The target was the intracellular proteinase inhibitor BsuPI domain-containing protein from Halobacteria.

Target sequence, possibly a single domain: MCSQTVETDSAPVYLLPSPTVGDAPDSLELTLANESATDLSFDPYSWSVRKKSASGWSEIEQEWSGGGTLTVASGDSETWSVETVVGYITESATLNSGAYSAAINVPNPNGDDWITCLAVFGLR

Starting binder: MESLEEFLERHGVKNKSLKHFFQQMEDLREEFGPEYFQRTIDSFVELMNEYGVPKQYIEIFKEYFENQ

Predicted complex (target, then binder):
């Protein structure tokens, strides 16, 4: 889900887990779909991942300060495993069972601002 | 009981991104059970608020998931 998705009947940019629940981070994938008319250029190392805690969300500590540019062309998608996304954040995290959220910022295809794309997933 | 698909259709939710998000939440509820999920609903509402989901869709989310 992306933060601007409700202003239109279309959802030109969205983020999907596949599957939603799995046994290990390498068995889950996150796909960013760009169905907009605009190419999206953003930093593919800017992921955040949070684990559901008793009182809210605990963010996985950012150990790396990555930087780069990835372009997802109009009509294209990009896919990462959850293992890859976590590897961009830290070398040392072991993900235990529970509910998680993953977020990435991308340019708004319908404006000059940025939007946050969010997916939720689970580990057994 | 009304299915998630029937519920979304009745509320006029056509947005593919929102449909996918509701399905993700339904999948989590099925995997972790309704007791765990009910304790976590407020945290998911906070998440949606943090990321700027319009209030009308947060209310639709609450209507479906808080009454399970």
């Amino acid at each position: 889900m992306c933060s601007q998705t409700v202003e239109t009947d279309s959802a030109p940019v969205y983020l999907l887990p596949s599957p939603t629940v799995g046994d290990a981070p390498d068995s889950l994938e996150l796909t960013l779909a760009n169905e907009s008319a605009t190419d999206l250029s953003f930093d593919p190392y800017s992921w955040s991942v949070r684990k559901k805690s008793a009182s809210g969300w605990s963010e996985i500590e950012q150990e790396w300060s990555g930087g780069g540019t990835l372009t997802v062309a109009s009509g294209d998608s990009e896919t990462w495993s959850v293992e890859t996304v976590v590897g961009y954040i830290t070398e040392s995290a072991t993900l235990n069972s529970g509910a998680y959220s993953a977020a990435i910022n991308v340019p708004n295809p319908n404006g000059d601002d940025w939007i946050t794309c969010l997916a939720v997933f689970g580990l057994r | 009981m009304e299915s998630l698909e029937e519920f979304l259709e009745r509320h006029g939710v056509k947005n593919k991104s929102l449909k996918h998000f509701f399905q993700q939440m339904e999948d989590l509820r099925e995997e972790f059970g309704p007791e765990y999920f009910q304790r976590t609903i407020d945290s998911f509402v906070e998440l949606m608020n943090e990321y700027g989901v319009p209030k009308q869709y947060i209310e639709i989310f609450k209507e479906y998931f808080e009454n399970q």

All structures and outcomes were computed rather than measured, with each effect judged by how a structure prediction model scored the interface.

## Trial 1: F21N/Y51S

F21N/Y51S replaced two binder aromatics: Phe21 in helix 2, which rested on target Met1, Leu118 and Val120, and Tyr51 in helix 3, which lay against target Ala103, Thr116 and Leu118. The pair was predicted to impair binding, so the starting binder remained the working design. Of those partners, Asn21 kept only Met1 and Ser51 only Thr116. Reduced hydrophobic packing was the likely cause, although the two effects could not be separated.

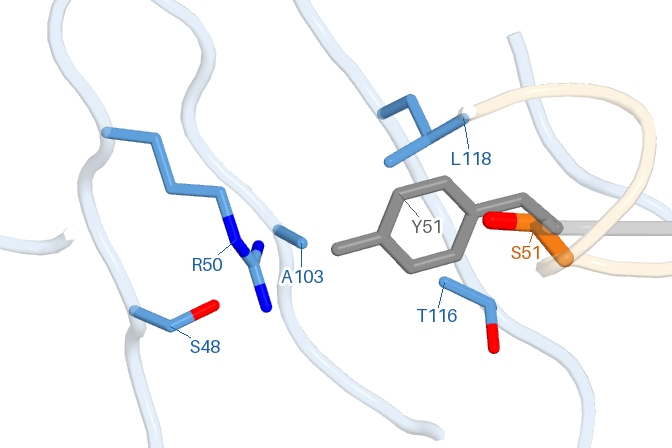
Y51S near target Ala103, Thr116 and Leu118, with the old side chain gray, the new one orange and target residues blue. Throughout, dashed lines are the polar contacts of just the one model drawn; a bond that most other predictions lack is treated as absent in the text.

## Trial 2: N15F/L18R

N15F/L18R changed the binder's loop residue Asn15, hydrogen-bonded to the backbone of target Thr5 and Thr8, and its helix 2 residue Leu18, which touched target Val6. A large predicted loss followed, and both were discarded. Phe15 leaned on target Thr8 and Asp9, while Arg18 bonded to the backbone of target Cys2 in place of binder Ser17. These contacts probably could not make up for the amide's hydrogen bonds and the leucine's packing.

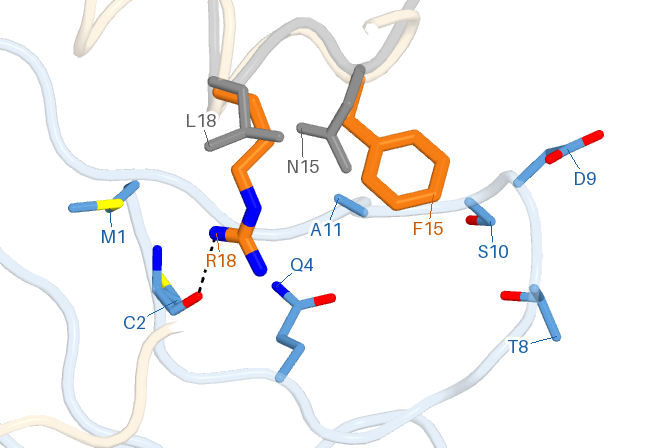
N15F/L18R beside target Cys2, Thr8 and Asp9.

## Trial 3: F21V

F21V shortened the binder side chain that spanned target Met1, Leu118 and Val120. The variant was inferior by the score and was dropped. Valine reached only Met1, suggesting that this position needed size as well as hydrophobicity.

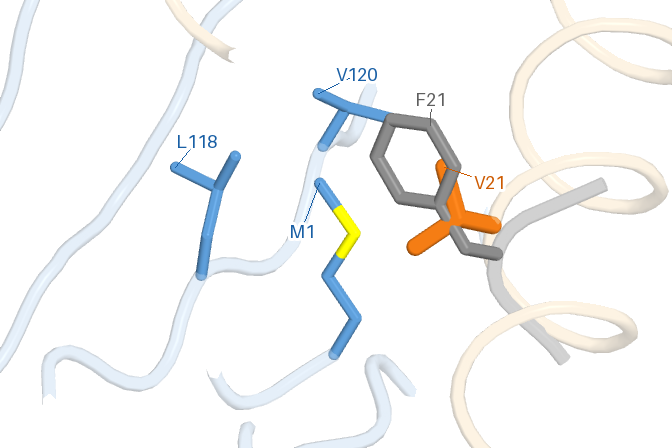
F21V with target Met1, Leu118 and Val120.

## Trial 4: K16R/L28W

K16R/L28W altered binder helix 2, where Lys16 touched target Tyr14 and formed a salt bridge with Glu35, and Leu28 sat against target Val120 and Phe121. The combination was expected to hurt badly and was rejected. Arg16 retained both partners and added a hydrogen bond to Tyr14, whereas Trp28 shifted to target Ala99, and binder Asp27 lost its hydrogen bond to target Thr20. A poor fit of the bulky indole seemed the likelier cause, though it was not tested alone.

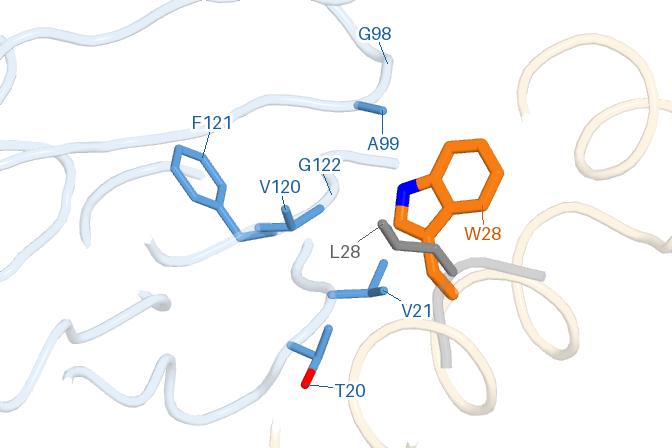
L28W among target Thr20, Ala99, Val120 and Phe121.

## Trial 5: K14R

K14R exchanged a binder loop lysine that only grazed target Asp9. Predicted binding was essentially unchanged, and lysine stayed. Arginine made fuller contact with Asp9, but with the positive charge conserved this apparently added little.

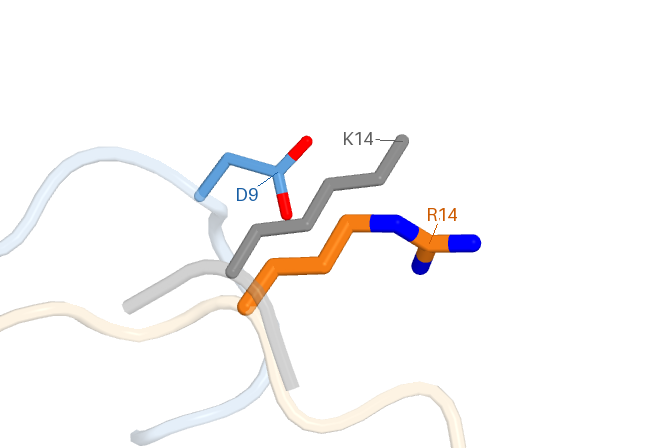
K14R next to target Asp9.

## Trial 6: K16Q

K16Q removed the charge of binder Lys16, which lay on target Tyr14 and paired with Glu35. The mutation was about neutral by the score and was not adopted. Glutamine held no persistent target contact, so the salt bridge seemed dispensable, as ion pairs competing with water often are.

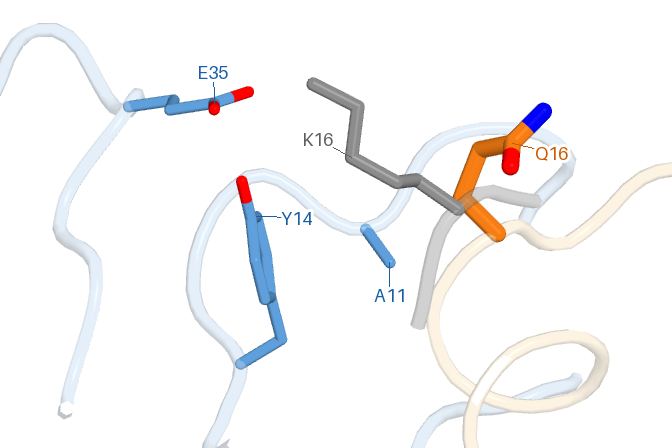
K16Q with target Tyr14 and Glu35.

## Trial 7: L47M

L47M replaced the binder's helix 3 leucine that nestled against target Trp57 and Leu118. Neither a gain nor a loss was predicted, and leucine was retained. Methionine contacted the same two residues, suggesting that a flexible nonpolar chain of similar volume could do the same job.

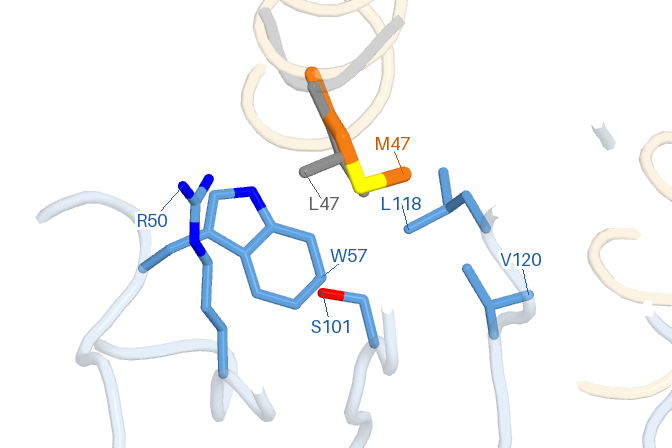
L47M against target Trp57 and Leu118.

## Trial 8: F32I

F32I removed a ring in binder helix 2 that lay over target Gly98 and Gly122. It was predicted to impair binding and was set aside. Isoleucine found no lasting partner, and binder Gln24 and Leu28 lost their packing against target Val120. Glycines leave the backbone accessible, and a flat ring probably covered that surface better than a short, branched chain.

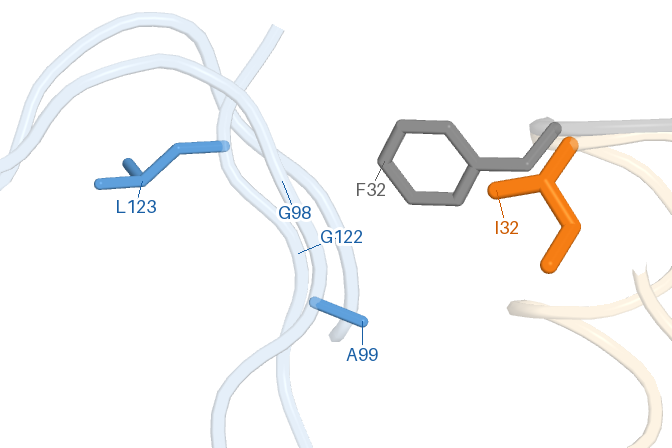
F32I near target Gly98 and Gly122.

## Trial 9: K14Y/H20A

K14Y/H20A changed binder Lys14, at the fringe of target Asp9, and binder His20, which extended from helix 2 onto target Tyr14 and Leu16. The variant scored about level with the working design and was not kept. Tyr14 of the binder made no stable contact, and Ala20 merely brushed target Leu16. Unless the mutations offset each other, the histidine's packing contributed little.

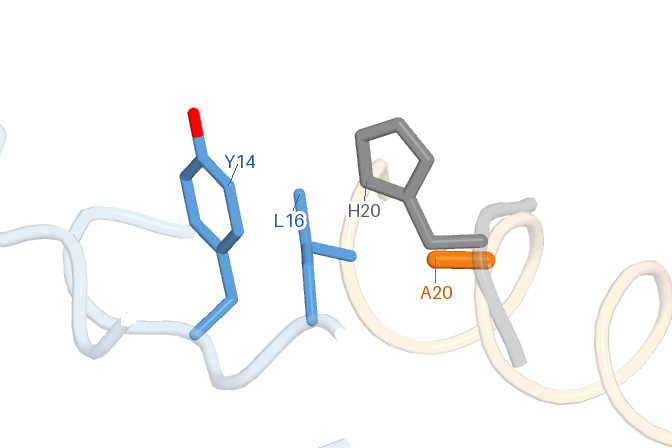
H20A beside target Tyr14 and Leu16.

## Trial 10: F21P/F32M

F21P/F32M replaced binder Phe21, which covered target Met1, Leu118 and Val120, and binder Phe32, which covered target Gly98 and Gly122. The result was a predicted loss, so both rings stayed. Of their target partners, Pro21 held only Met1 and Met32 only Gly98. Either reduction could have contributed, and proline, which lacks a backbone NH, may also have strained helix 2.

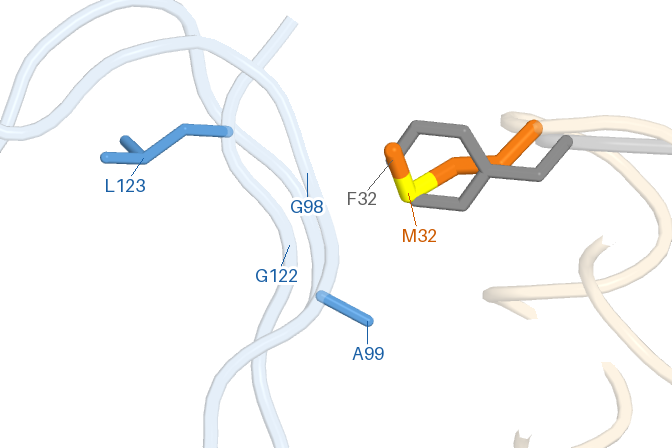
F32M with target Gly98 and Gly122.

## Trial 11: F32T

F32T put a small polar residue where the binder's ring met target Gly98 and Gly122. This was expected to hurt and was discarded. Like isoleucine, threonine failed to engage the target consistently. No other contacts changed, which strengthened the inference that the ring's own packing mattered.

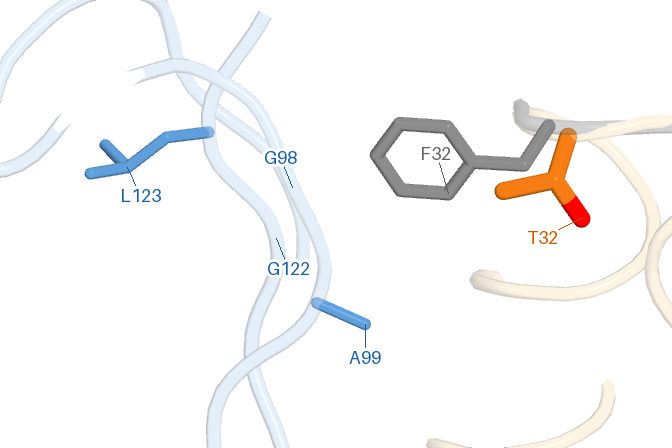
F32T near target Gly98 and Gly122.

## Trial 12: Y51Q

Y51Q substituted an amide for the binder ring lying against target Ala103, Thr116 and Leu118. It was predicted to improve binding and entered the working design. Gln51 hydrogen-bonded to the backbones of target Met1 and Thr116 and touched Met1 and Ser3, while binder Tyr36 gained a bond to the backbone of target Ala99. Able both to donate and to accept hydrogen bonds, glutamine probably helped by bridging the target's N-terminus and a strand.

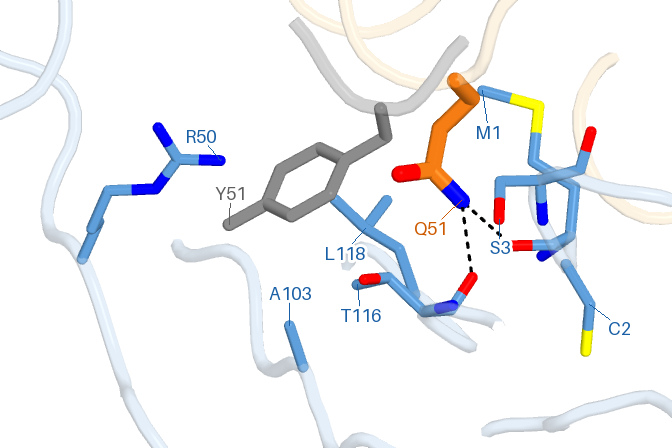
Y51Q among target Met1, Ser3, Thr116 and Leu118.

## Trial 13: Q51T

Q51T shortened the binder's new link between target Met1 and Thr116. By the score it was inferior, and glutamine remained. Thr51 rested on target Thr116 and Leu118 and bonded through its own backbone to Ser3, but both bridging hydrogen bonds disappeared. Threonine was presumably too short to span the gap.

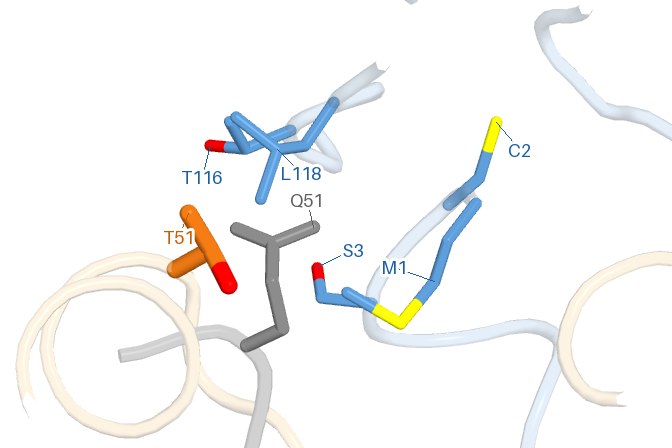
Q51T with target Met1, Ser3, Thr116 and Leu118.

## Trial 14: L47E/Y57F

L47E/Y57F changed binder Leu47, seated on target Trp57 and Leu118, and binder Tyr57 in helix 4, which now only skimmed target Val6. The predicted loss was large, and neither was kept. Phe57 settled against Val6, while Glu47 formed a salt bridge with target Arg50 but left Trp57. Binder Gln51 also lost its hold on target Met1. Placing a charge on a hydrophobic patch was a plausible cause, though Y57F could have contributed.

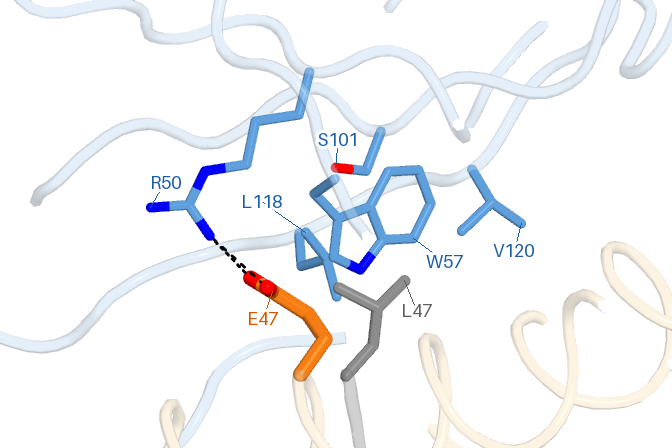
L47E near target Arg50, Trp57 and Leu118.

## Trial 15: L47F/Y57F

L47F/Y57F enlarged the binder residue on target Trp57 and Leu118 and again removed the hydroxyl of binder Tyr57, near target Val6. The pair was far inferior by the score and was rejected. Phe47 kept both partners and added target Ser101, and Phe57 contacted Val6. However, binder Glu50 lost its salt bridge to target Arg50, and binder Gln51 its bond to target Met1. The larger residue may have displaced these polar neighbors, but the Met1 bond was lost in both variants containing Y57F, leaving the cause unresolved.

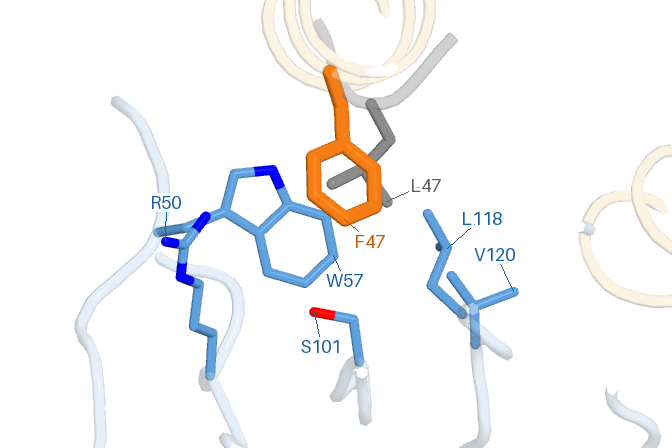
L47F among target Arg50, Trp57, Ser101 and Leu118.

## Trial 16: R39E/L47E

R39E/L47E placed two acids in binder helix 3, where Arg39 scarcely reached target Lys52 and Leu47 met target Trp57 and Leu118. Together they were predicted to impair binding severely and were dropped. Glu39 stayed marginal. Glu47 again gave up Trp57 and paired with target Arg50, while binder Glu50 lost that pairing and binder Ser43 lost its hydrogen bond to target Trp57. Two large losses sharing L47E implicated it without isolating it.

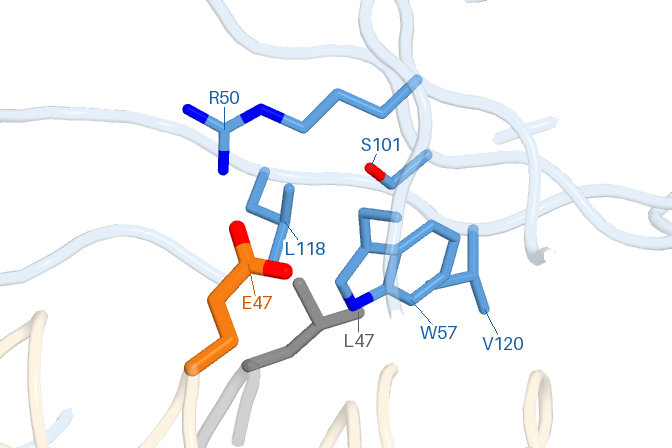
L47E with target Arg50, Trp57 and Leu118.

## Trial 17: S17G/H20G

S17G/H20G removed two side chains from binder helix 2: Ser17, by then touching target Met1, and His20, lying on target Tyr14 and Leu16. A predicted gain resulted, and both joined the working design. Gly17 only lightly touched target Met1, Ala11 and Tyr14, as Gly20 did target Leu16. The contacts did not explain the gain. The helix may have approached the target more easily, but neither glycine could be credited alone.

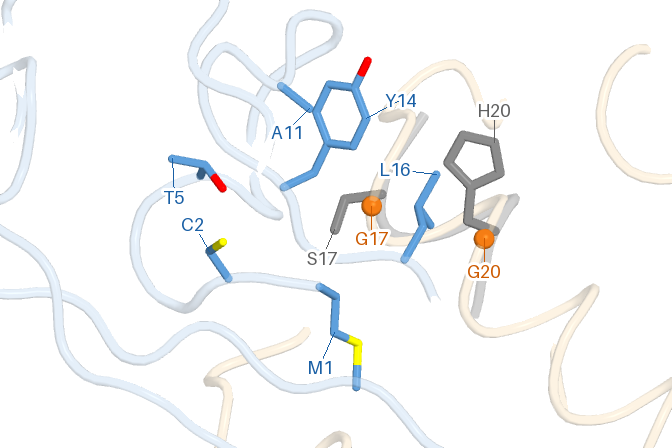
S17G/H20G beside target Met1, Ala11, Tyr14 and Leu16.

## The resulting design and the target's preferences

The best design carried S17G/H20G/Y51Q and was far superior to the start by the score, with a confidently predicted interface.

Final binder: MESLEEFLERHGVKNKGLKGFFQQMEDLREEFGPEYFQRTIDSFVELMNEQGVPKQYIEIFKEYFENQ

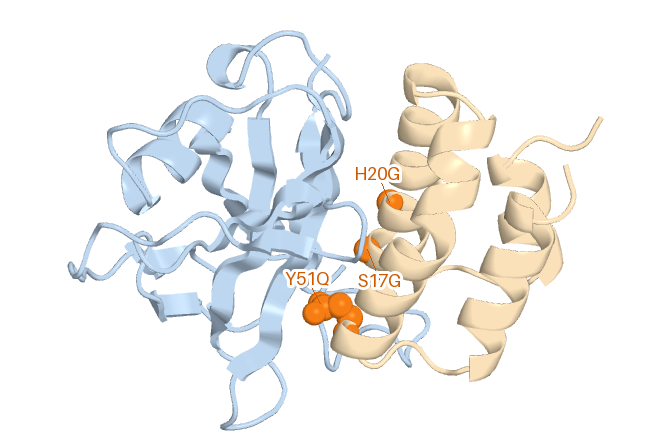
The final complex, with the target pale blue, the binder pale orange and side chains differing from the start as orange spheres.

The predictions favored a binder whose helices 2 and 3 presented well-fitted hydrophobic side chains to the target's strands. The clearest cases were binder Phe21, on target Met1 and Val120, and binder Phe32, over target Gly98; every variant with a smaller residue at either position was inferior. Binder position 47 accepted leucine or methionine against target Trp57 and Leu118, and binder Leu28 remained on target Val120.

Among polar contacts, the predictions favored bonds to the target backbone, made by binder Gln51 to Met1 and Thr116 and, less certainly, by binder Asn15 to Thr5 and Thr8. Binder positions 14 and 16 tolerated substitution, and glycines were favored as a pair at 17 and 20. The predictions argued against shortening Gln51 to threonine. On the evidence of paired mutations only, they also disfavored glutamate or phenylalanine at 47, tryptophan at 28, and N15F/L18R.